Nanobody design against a bacterial DRTGG domain-containing protein

The target was a bacterial DRTGG domain-containing protein, possibly one domain of a longer chain, and the binder was a 117-residue nanobody (VHH). Every structure and outcome described here was computed, and none rests on a binding measurement.

Target sequence: MKVSEIVETLDAKVFIGQDHLDLDVQSACGADLMSDVMAFVKERVVLLTGLMNPQALRTADLLDIKVIVFVRGKKPTADLIEMAEEMGMILMTTKYSMFLACGRLYEAGLKRGGIREIS

Starting binder sequence: QVQLVESGGGLVQPGGSLRLSCAASRSSIINHLVGWYRQAPGKERESVASHGKDGGTGYADSVKGRFTISRDNAKNTVYLQMNSLKPEDTAVYYCTTVSYETQEFSWGQGTQVTVSS

Predicted structure:
């Protein structure tokens, strides 16, 4: 799925990375903690989150996460946008809640998200 | 911040096995999610395996049934047992941790694994 399709599917506002909307993603992860993101093994992920801080962005960059969607209409701060620009990330915001945003991407064909075995 | 050093990489024939080790220092990994990532030449880094403090595991589809992640908290060490190795498994393998408490991420220097005849 291309990021441009994500923008359309989520009726999203792009804050930075407009030149990279041709990027392909293969999976999605809705999480507010990087330990949850890392716990689920995935490739070429779009991260949907309700909260983002500078440390989380630095960790996402180390994991090669290039696409971040803020849910519930949350807008990134100017500092986060500047960091994302330096890291080559795409930041966007959707009006939808986490459940609806994830559901819309799943219905559009982005169905991979990883599995963790119950111990 | 946890410091990570990987070892156990090398050259192996297809179908062979290797066991990677990752020694952690400066802090305990007991309250950390641990994992392995790999990067092949000209490709992006990909997640291989994860192991939670509760014992839960996750694996990439390409390695399921062949690779086993484990840890020994008493030795502060993470392992990756790699069986039935394929040329496609050729990569630099990185040990990783993230603290459940602080969400701080640590990344090792990597160990080379080469699978060729």
């Amino acid at each position: 799925m291309k990021v441009s399709e994500i923008v359309e599917t989520l009726d999203a506002k792009v804050f930075i990375g407009q030149d990279h909307l041709d990027l392909d993603v293969q999976s999605a992860c809705g999480a507010d903690l990087m330990s949850d993101v890392m716990a689920f093994v995935k490739e070429r992920v779009v991260l949907l989150t309700g909260l983002m801080n500078p440390q989380a962005l630095r960790t996402a960059d180390l994991l090669d996460i290039k696409v971040i969607v803020f849910v519930r209409g949350k807008k990134p701060t100017a500092d986060l946008i500047e960091m994302a620009e330096e890291m080559g990330m795409i930041l966007m915001t959707t009006k939808y809640s986490m459940f609806l945003a994830c559901g819309r991407l799943y219905e559009a064909g982005l169905k991979r998200g990883g599995i963790r075995e119950i111990s | 911040q946890v410091q990570l050093v990987e070892s156990g990489g090398g050259l192996v024939q297809p179908g062979g096995s290797l066991r990677l080790s990752c020694a952690a220092s400066r802090s305990s990994i007991i309250n950390h999610l641990v994992g392995w990532y790999r990067q092949a030449p000209g490709k992006e880094r990909e997640s291989v395996a994860s192991h939670g403090k509760d014992g839960g595991t996750g694996y990439a589809d390409s390695v399921k049934g062949r690779f086993t992640i484990s840890r020994d908290n008493a030795k502060n060490t993470v392992y990756l047992q790699m069986n039935s190795l394929k040329p496609e498994d050729t990569a630099v393998y990185y040990c990783t941790t993230v603290s459940y408490e602080t969400q701080e991420f640590s990344w090792g220097q990597g160990t080379q694994v080469t699978v060729s005849s």

The site was largely helical. One stretch of the target presented S35, M38 and A39, and another presented T59, L62 and L63, with D64 and R116 in loops. In the starting model, the binder's CDR3 lay against both helical stretches, its CDR2 reached target R116, and its framework residue R45 formed a salt bridge with target D64. Residues are numbered sequentially along each chain, not by an antibody scheme. Each mutant was made from the best design so far, called the incumbent, and compared with it.

Mutant 1. Annotation for V98H: predicted to be strongly affinity-reducing. Binder V98, in CDR3, had packed against target S35 and M38. With histidine there, no binding pose could be modelled with confidence. A larger, more polar ring probably fitted poorly where a compact hydrocarbon side chain had met the methionine. The starting design remained the incumbent.

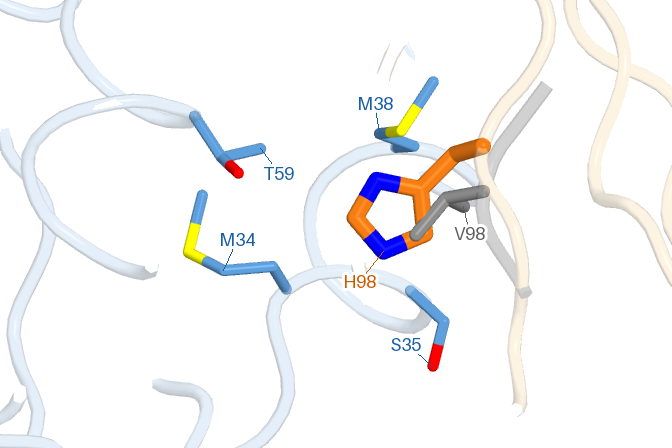
V98H beside target M34, S35, M38 and T59, with the old side chain in gray, the new one in orange and target residues in blue. Throughout, dashed lines are the polar contacts of just the one model drawn; the description keeps to bonds found in a majority of the models.

Mutant 2. Computationally, the binder carrying D54Q+Q103E bound less favorably than the incumbent. Binder D54, in CDR2, had formed a salt bridge with target R116 and a backbone hydrogen bond to S119. Binder Q103, in CDR3, had packed on target L33 and hydrogen-bonded to the backbone of M34 and S35, to the S35 side chain and, through its own backbone, to Q55. The mutant had no reliable pose. One edit removed the salt bridge's negative charge and the other removed a side-chain hydrogen-bond donor, so either could have been responsible. Neither was kept.

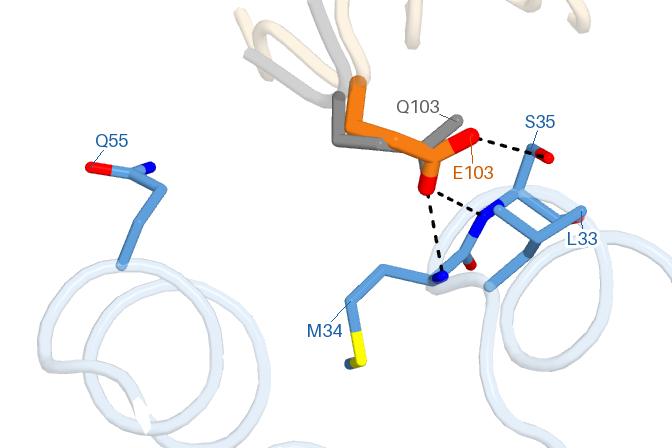
Q103E with target L33, M34, S35 and Q55.

Mutant 3. For T96W, the predicted binding outlook was positive. Threonine at this CDR3 position had only grazed target M38, whereas tryptophan packed against it. Binder R45 and W107 also gained packing on target L62, while binder Y37 lost target L63 and binder S50 lost its contacts with target A39. The broad indole ring presumably covered the hydrophobic surface well enough to outweigh those losses. T96W was carried forward.

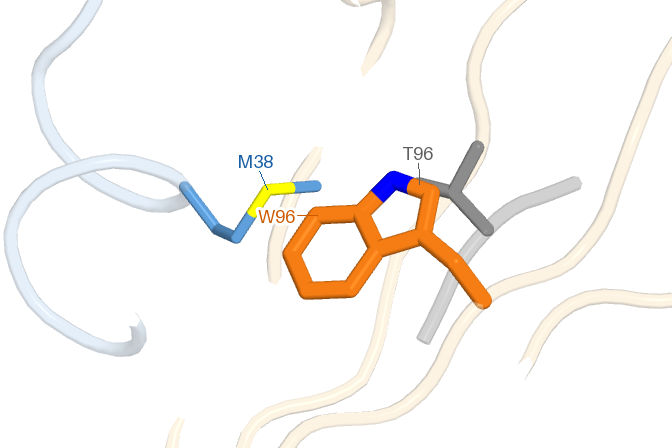
T96W with target M38.

Mutant 4. Annotation for W96T+E101D: predicted to be affinity-reducing. The restored threonine still packed on target M38, and binder position 101 had no stable contact with either acid. Binder Y37 regained target L63, and binder S50 and Y59 made hydrogen bonds to target A39 and K42, respectively, but binder W107 lost target L62. The result was consistent with a preference for tryptophan at 96, although E101D may have contributed. The incumbent stayed.

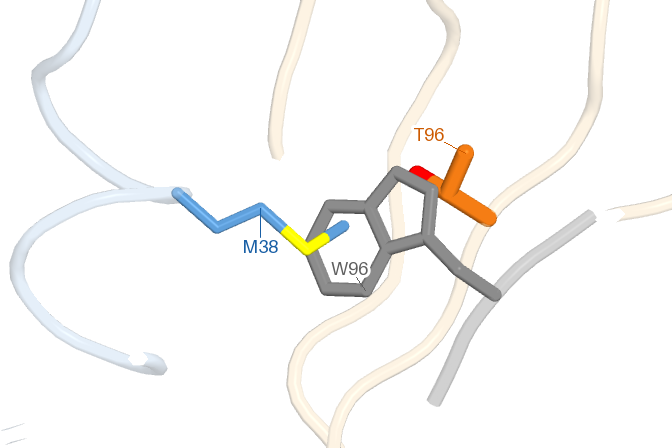
W96T with target M38.

Mutant 5. With Q103G+E104V, the binder was computed to bind far less favorably than the incumbent. Glycine removed the side chain that had packed on target L33 and hydrogen-bonded to M34 and S35. Its neighbor in CDR3, E104, had only brushed target Q55. No dependable pose emerged. Losing the glutamine seemed the likelier cause, but this mutant could not separate the edits, and both were dropped.

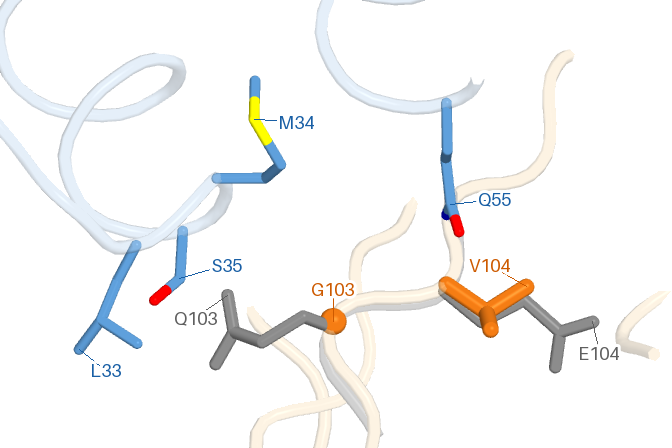
Q103G+E104V, laid onto the earlier design's pose, with target L33, M34, S35 and Q55.

Mutant 6. The binding outlook for V98E was predicted to be strongly negative. In the incumbent, binder V98 packed on target M34, S35 and M38, and with glutamate the complex could not be placed confidently. A carboxylate between two methionines would probably give up water without gaining a charged partner. As with histidine, a larger polar residue fared badly here, and valine stayed.

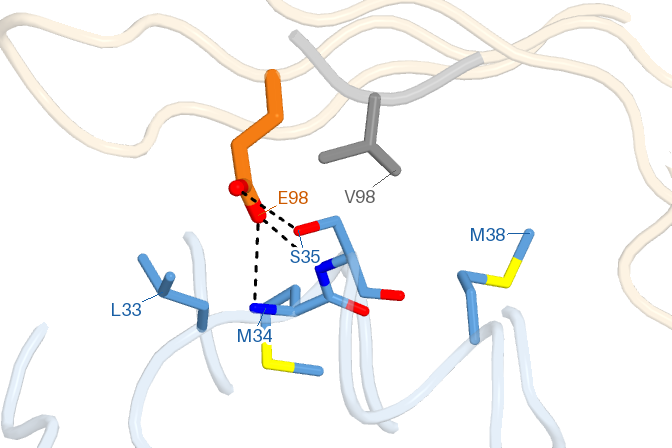
V98E with target L33, M34, S35 and M38.

Mutant 7. Annotation for G55H: predicted to be affinity-enhancing. Glycine at this CDR2 position had made only glancing contact with target S119. Histidine packed on target S35, A39 and F40, hydrogen-bonded to D36, and made a backbone hydrogen bond to R116. Binder S50 and G56 also gained hydrogen bonds to R116, while binder D54 lost its salt bridge to it. The imidazole likely suited this spot by offering a flat face for packing and a polar nitrogen for the aspartate. G55H joined T96W in the incumbent.

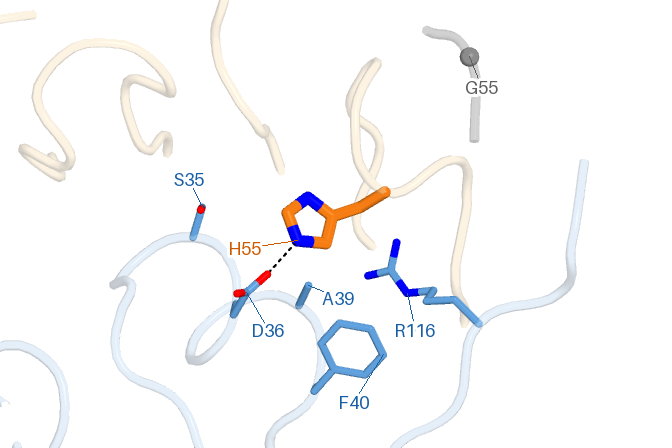
G55H, with the old binder laid onto the new pose, beside target S35, D36, A39, F40 and R116.

Mutant 8. In the computation, the binder carrying Y100R bound much less favorably than the incumbent. Binder Y100, in CDR3, had packed on target S35, and arginine found no lasting contact. Binder H55 also lost target F40, and binder V98 lost target M34. The tyrosine ring may have supported the surrounding interface in a way that a flexible, charged chain could not. The edit was dropped.

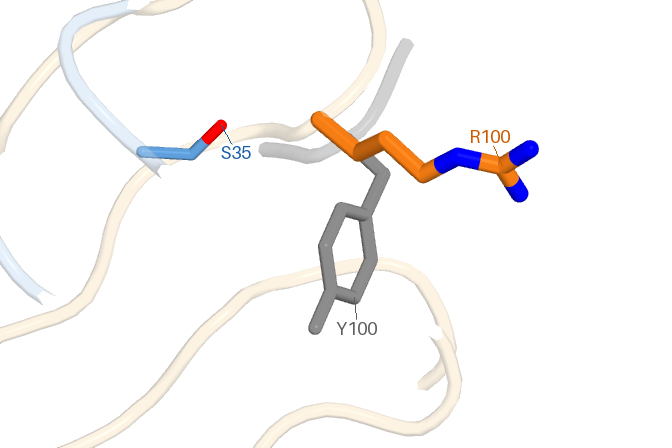
Y100R with target S35.

Mutant 9. For W96M, the computed binding outlook was negative. Methionine packed on target M38, as tryptophan had, and the only contact lost was the packing of binder R45 on target D64. The contacts explained little, though the broad, rigid ring may have filled the space better than either methionine or threonine. W96 was retained.

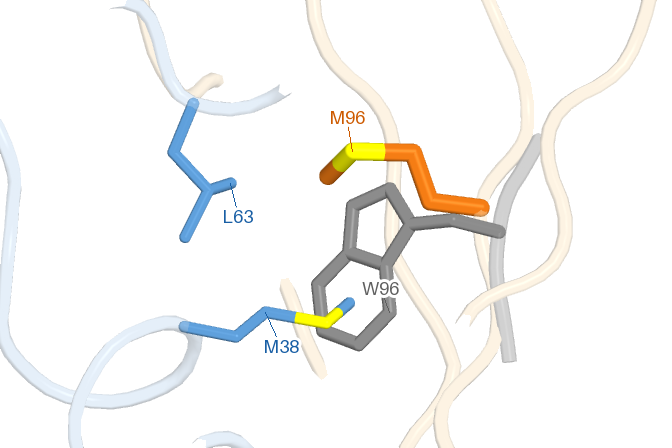
W96M with target M38 and L63.

Mutant 10. Annotation for T57S+G58Y: predicted to be strongly affinity-reducing. Both CDR2 residues had lain at the fringe of target R116. Serine stayed there, and tyrosine lightly touched target A39 and I115. The larger change was at binder H55, which lost its packing on target S35 and A39 and its hydrogen bond to D36. Bulk in place of glycine may have shifted the loop, but neither edit was tested alone, and neither was kept.

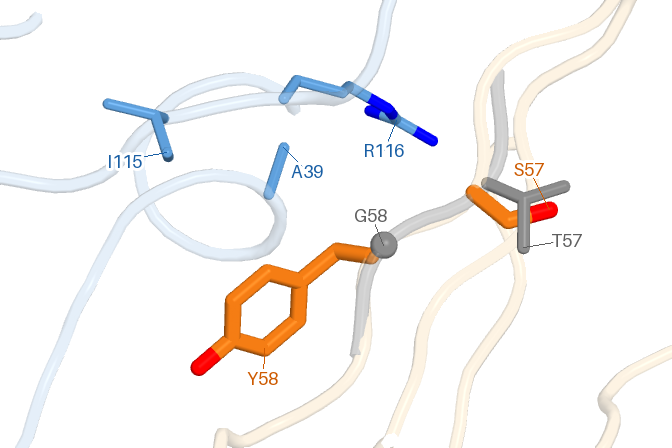
T57S+G58Y with target A39, I115 and R116.

Mutant 11. Computationally, the binder carrying W96T+Q103G bound comparably to the incumbent. It adopted a different pose, in which binder T96 packed on target L62 instead of M38. Binder G103 merely skimmed target Q55, with none of the glutamine's contacts to L33, M34 and S35. The tie therefore probably reflected another way of docking and said little about either residue's value in the existing pose. The incumbent stayed.

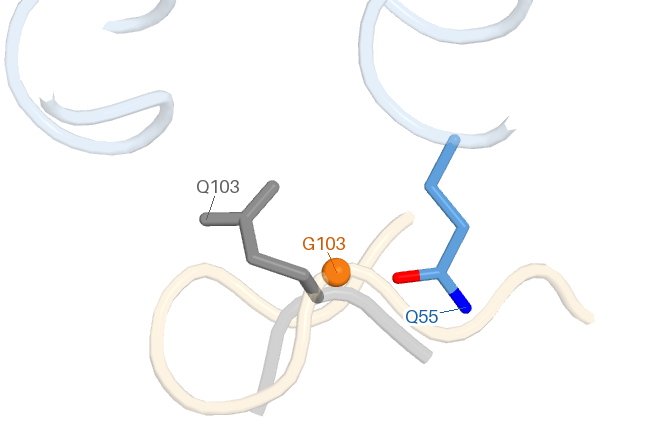
Q103G, with the old binder laid onto the new pose, beside target Q55.

Mutant 12. For Q103G alone, the predicted binding outlook was strongly negative. Without the glutamine's packing on target L33 and its hydrogen bonds to M34 and S35, no confident pose was found. This isolated the edit and suggested that Q103 anchored the pose held by the W96 binder. Glycine had been tolerated only alongside W96T, when the binder docked differently. Q103 was retained.

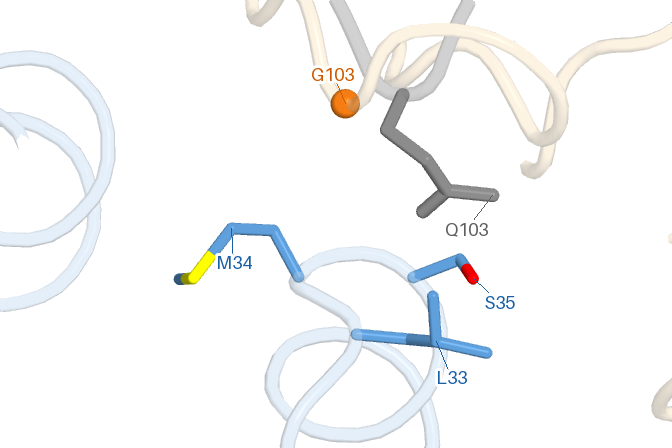
Q103G with target L33, M34 and S35.

Mutant 13. Annotation for V98K+Q103A: predicted to be strongly affinity-reducing. Lysine put a long, charged chain where valine had packed on target M34, S35 and M38, and alanine removed the amide that had bonded to M34 and S35. The model gave no trustworthy pose. Both positions had already proved sensitive to single edits, so the loss could not be assigned to one. Both edits were dropped.

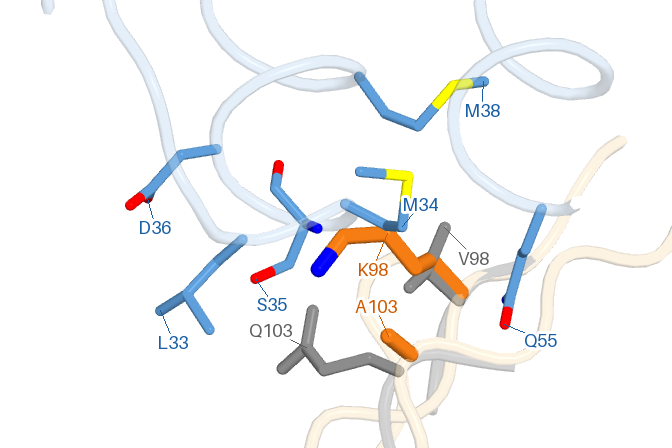
V98K+Q103A, laid onto the earlier design's pose, with target L33, M34, S35, D36, M38 and Q55.

Mutant 14. With D54F+F105L, the binder was computed to bind more favorably than the incumbent. Binder D54 had no steady target contact by this stage, and phenylalanine made none either. In CDR3, F105 had packed on target T59 and L62, and leucine kept both while adding M38. The branched aliphatic side chain may have fitted better between the two helical stretches. The contacts pointed to F105L, but no mutant isolated it, and both edits were carried forward.

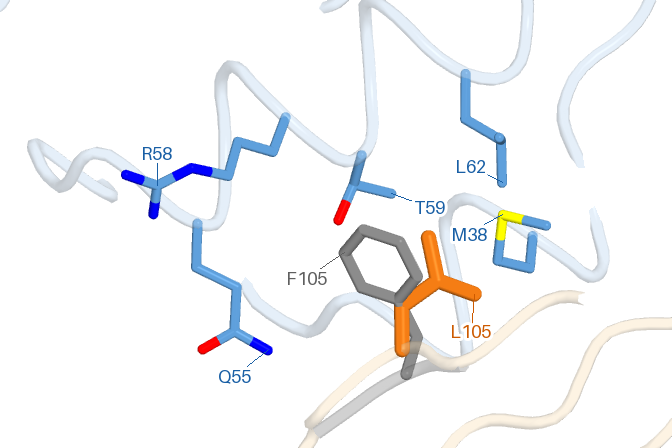
F105L with target M38, Q55, R58, T59 and L62.

Mutant 15. The modelled binding outlook for S50Y was negative. Binder S50, in CDR2, had hydrogen-bonded to target R116 through both backbone and side chain, and tyrosine exchanged those bonds for packing on target A39. Binder L33 lost its own contact with A39, and binder Q103 lost its backbone bond to target Q55. Binder R45 gained packing on target L62, but binder E44 came close to the like-charged target D64. The ring probably crowded a spot better served by a small hydroxyl, and serine stayed.

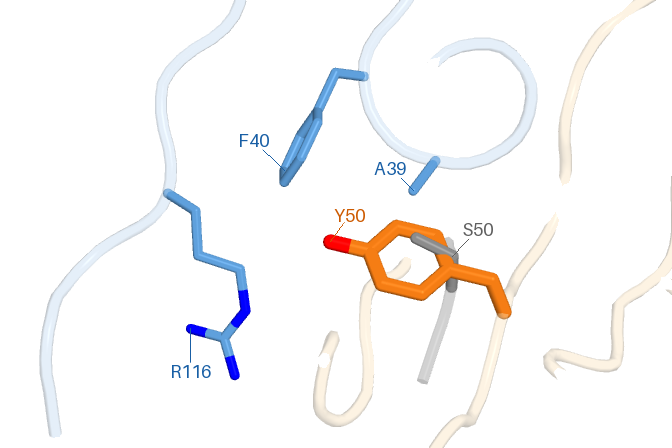
S50Y with target A39, F40 and R116.

Mutant 16. Annotation for H55G: predicted to be affinity-reducing. The reversion removed the packing on target S35, A39 and F40 and the hydrogen bonds to D36 and R116, leaving a faint contact with S119. Binder L33 gained packing on target M38, and binder D61 formed a salt bridge with target R112, but these apparently did not compensate. This confirmed the preference for histidine in a second background, and H55 was kept.

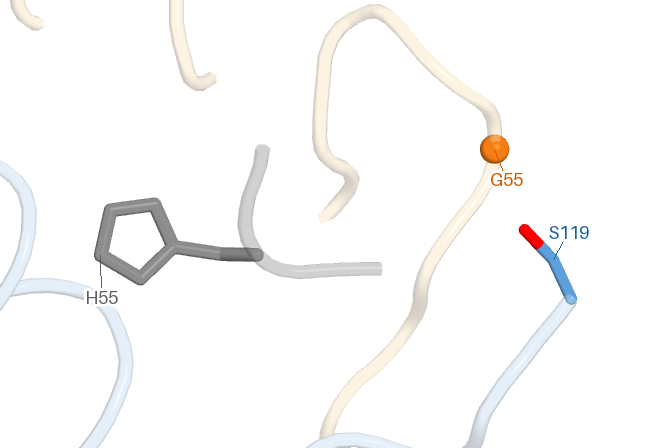
H55G, with the old binder laid onto the new pose, beside target S119.

The best design overall was mutant 14, which carried D54F+G55H+T96W+F105L relative to the start. It was predicted to bind far better than the starting design, and its interface was modelled with moderate confidence.

Final binder sequence: QVQLVESGGGLVQPGGSLRLSCAASRSSIINHLVGWYRQAPGKERESVASHGKFHGTGYADSVKGRFTISRDNAKNTVYLQMNSLKPEDTAVYYCWTVSYETQELSWGQGTQVTVSS

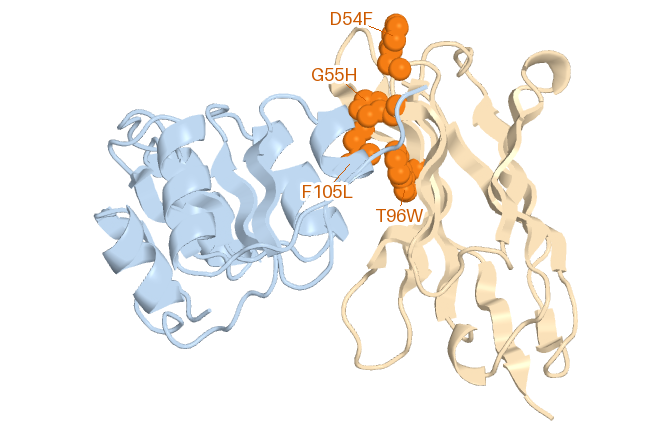
The final complex, with the target in pale blue, the binder in pale orange and the side chains that differ from the start as orange spheres.

The predictions favored hydrophobic cover for target M38 and L62. On the binder, that meant a broad tryptophan at 96, a compact valine at 98 and, less certainly, leucine at 105, with framework Y37 and W107 also packing on L62. Around target S35, they favored Q103 for its hydrogen bonds, Y100 for its packing, and H55 for packing while bonding to target D36. Target R116 was best met by the small S50 and the CDR2 backbone, and the salt bridge from binder D54 proved dispensable. Binder R45 paired with target D64 in both the starting and final designs, but was never edited.

The predictions disfavored larger polar or charged residues at binder position 98, threonine or methionine at 96, arginine at 100, tyrosine at 50, glycine at 55, and loss of the Q103 amide in this pose. They also argued against T57S+G58Y, which loosened the contacts of H55 without adding firm ones of its own.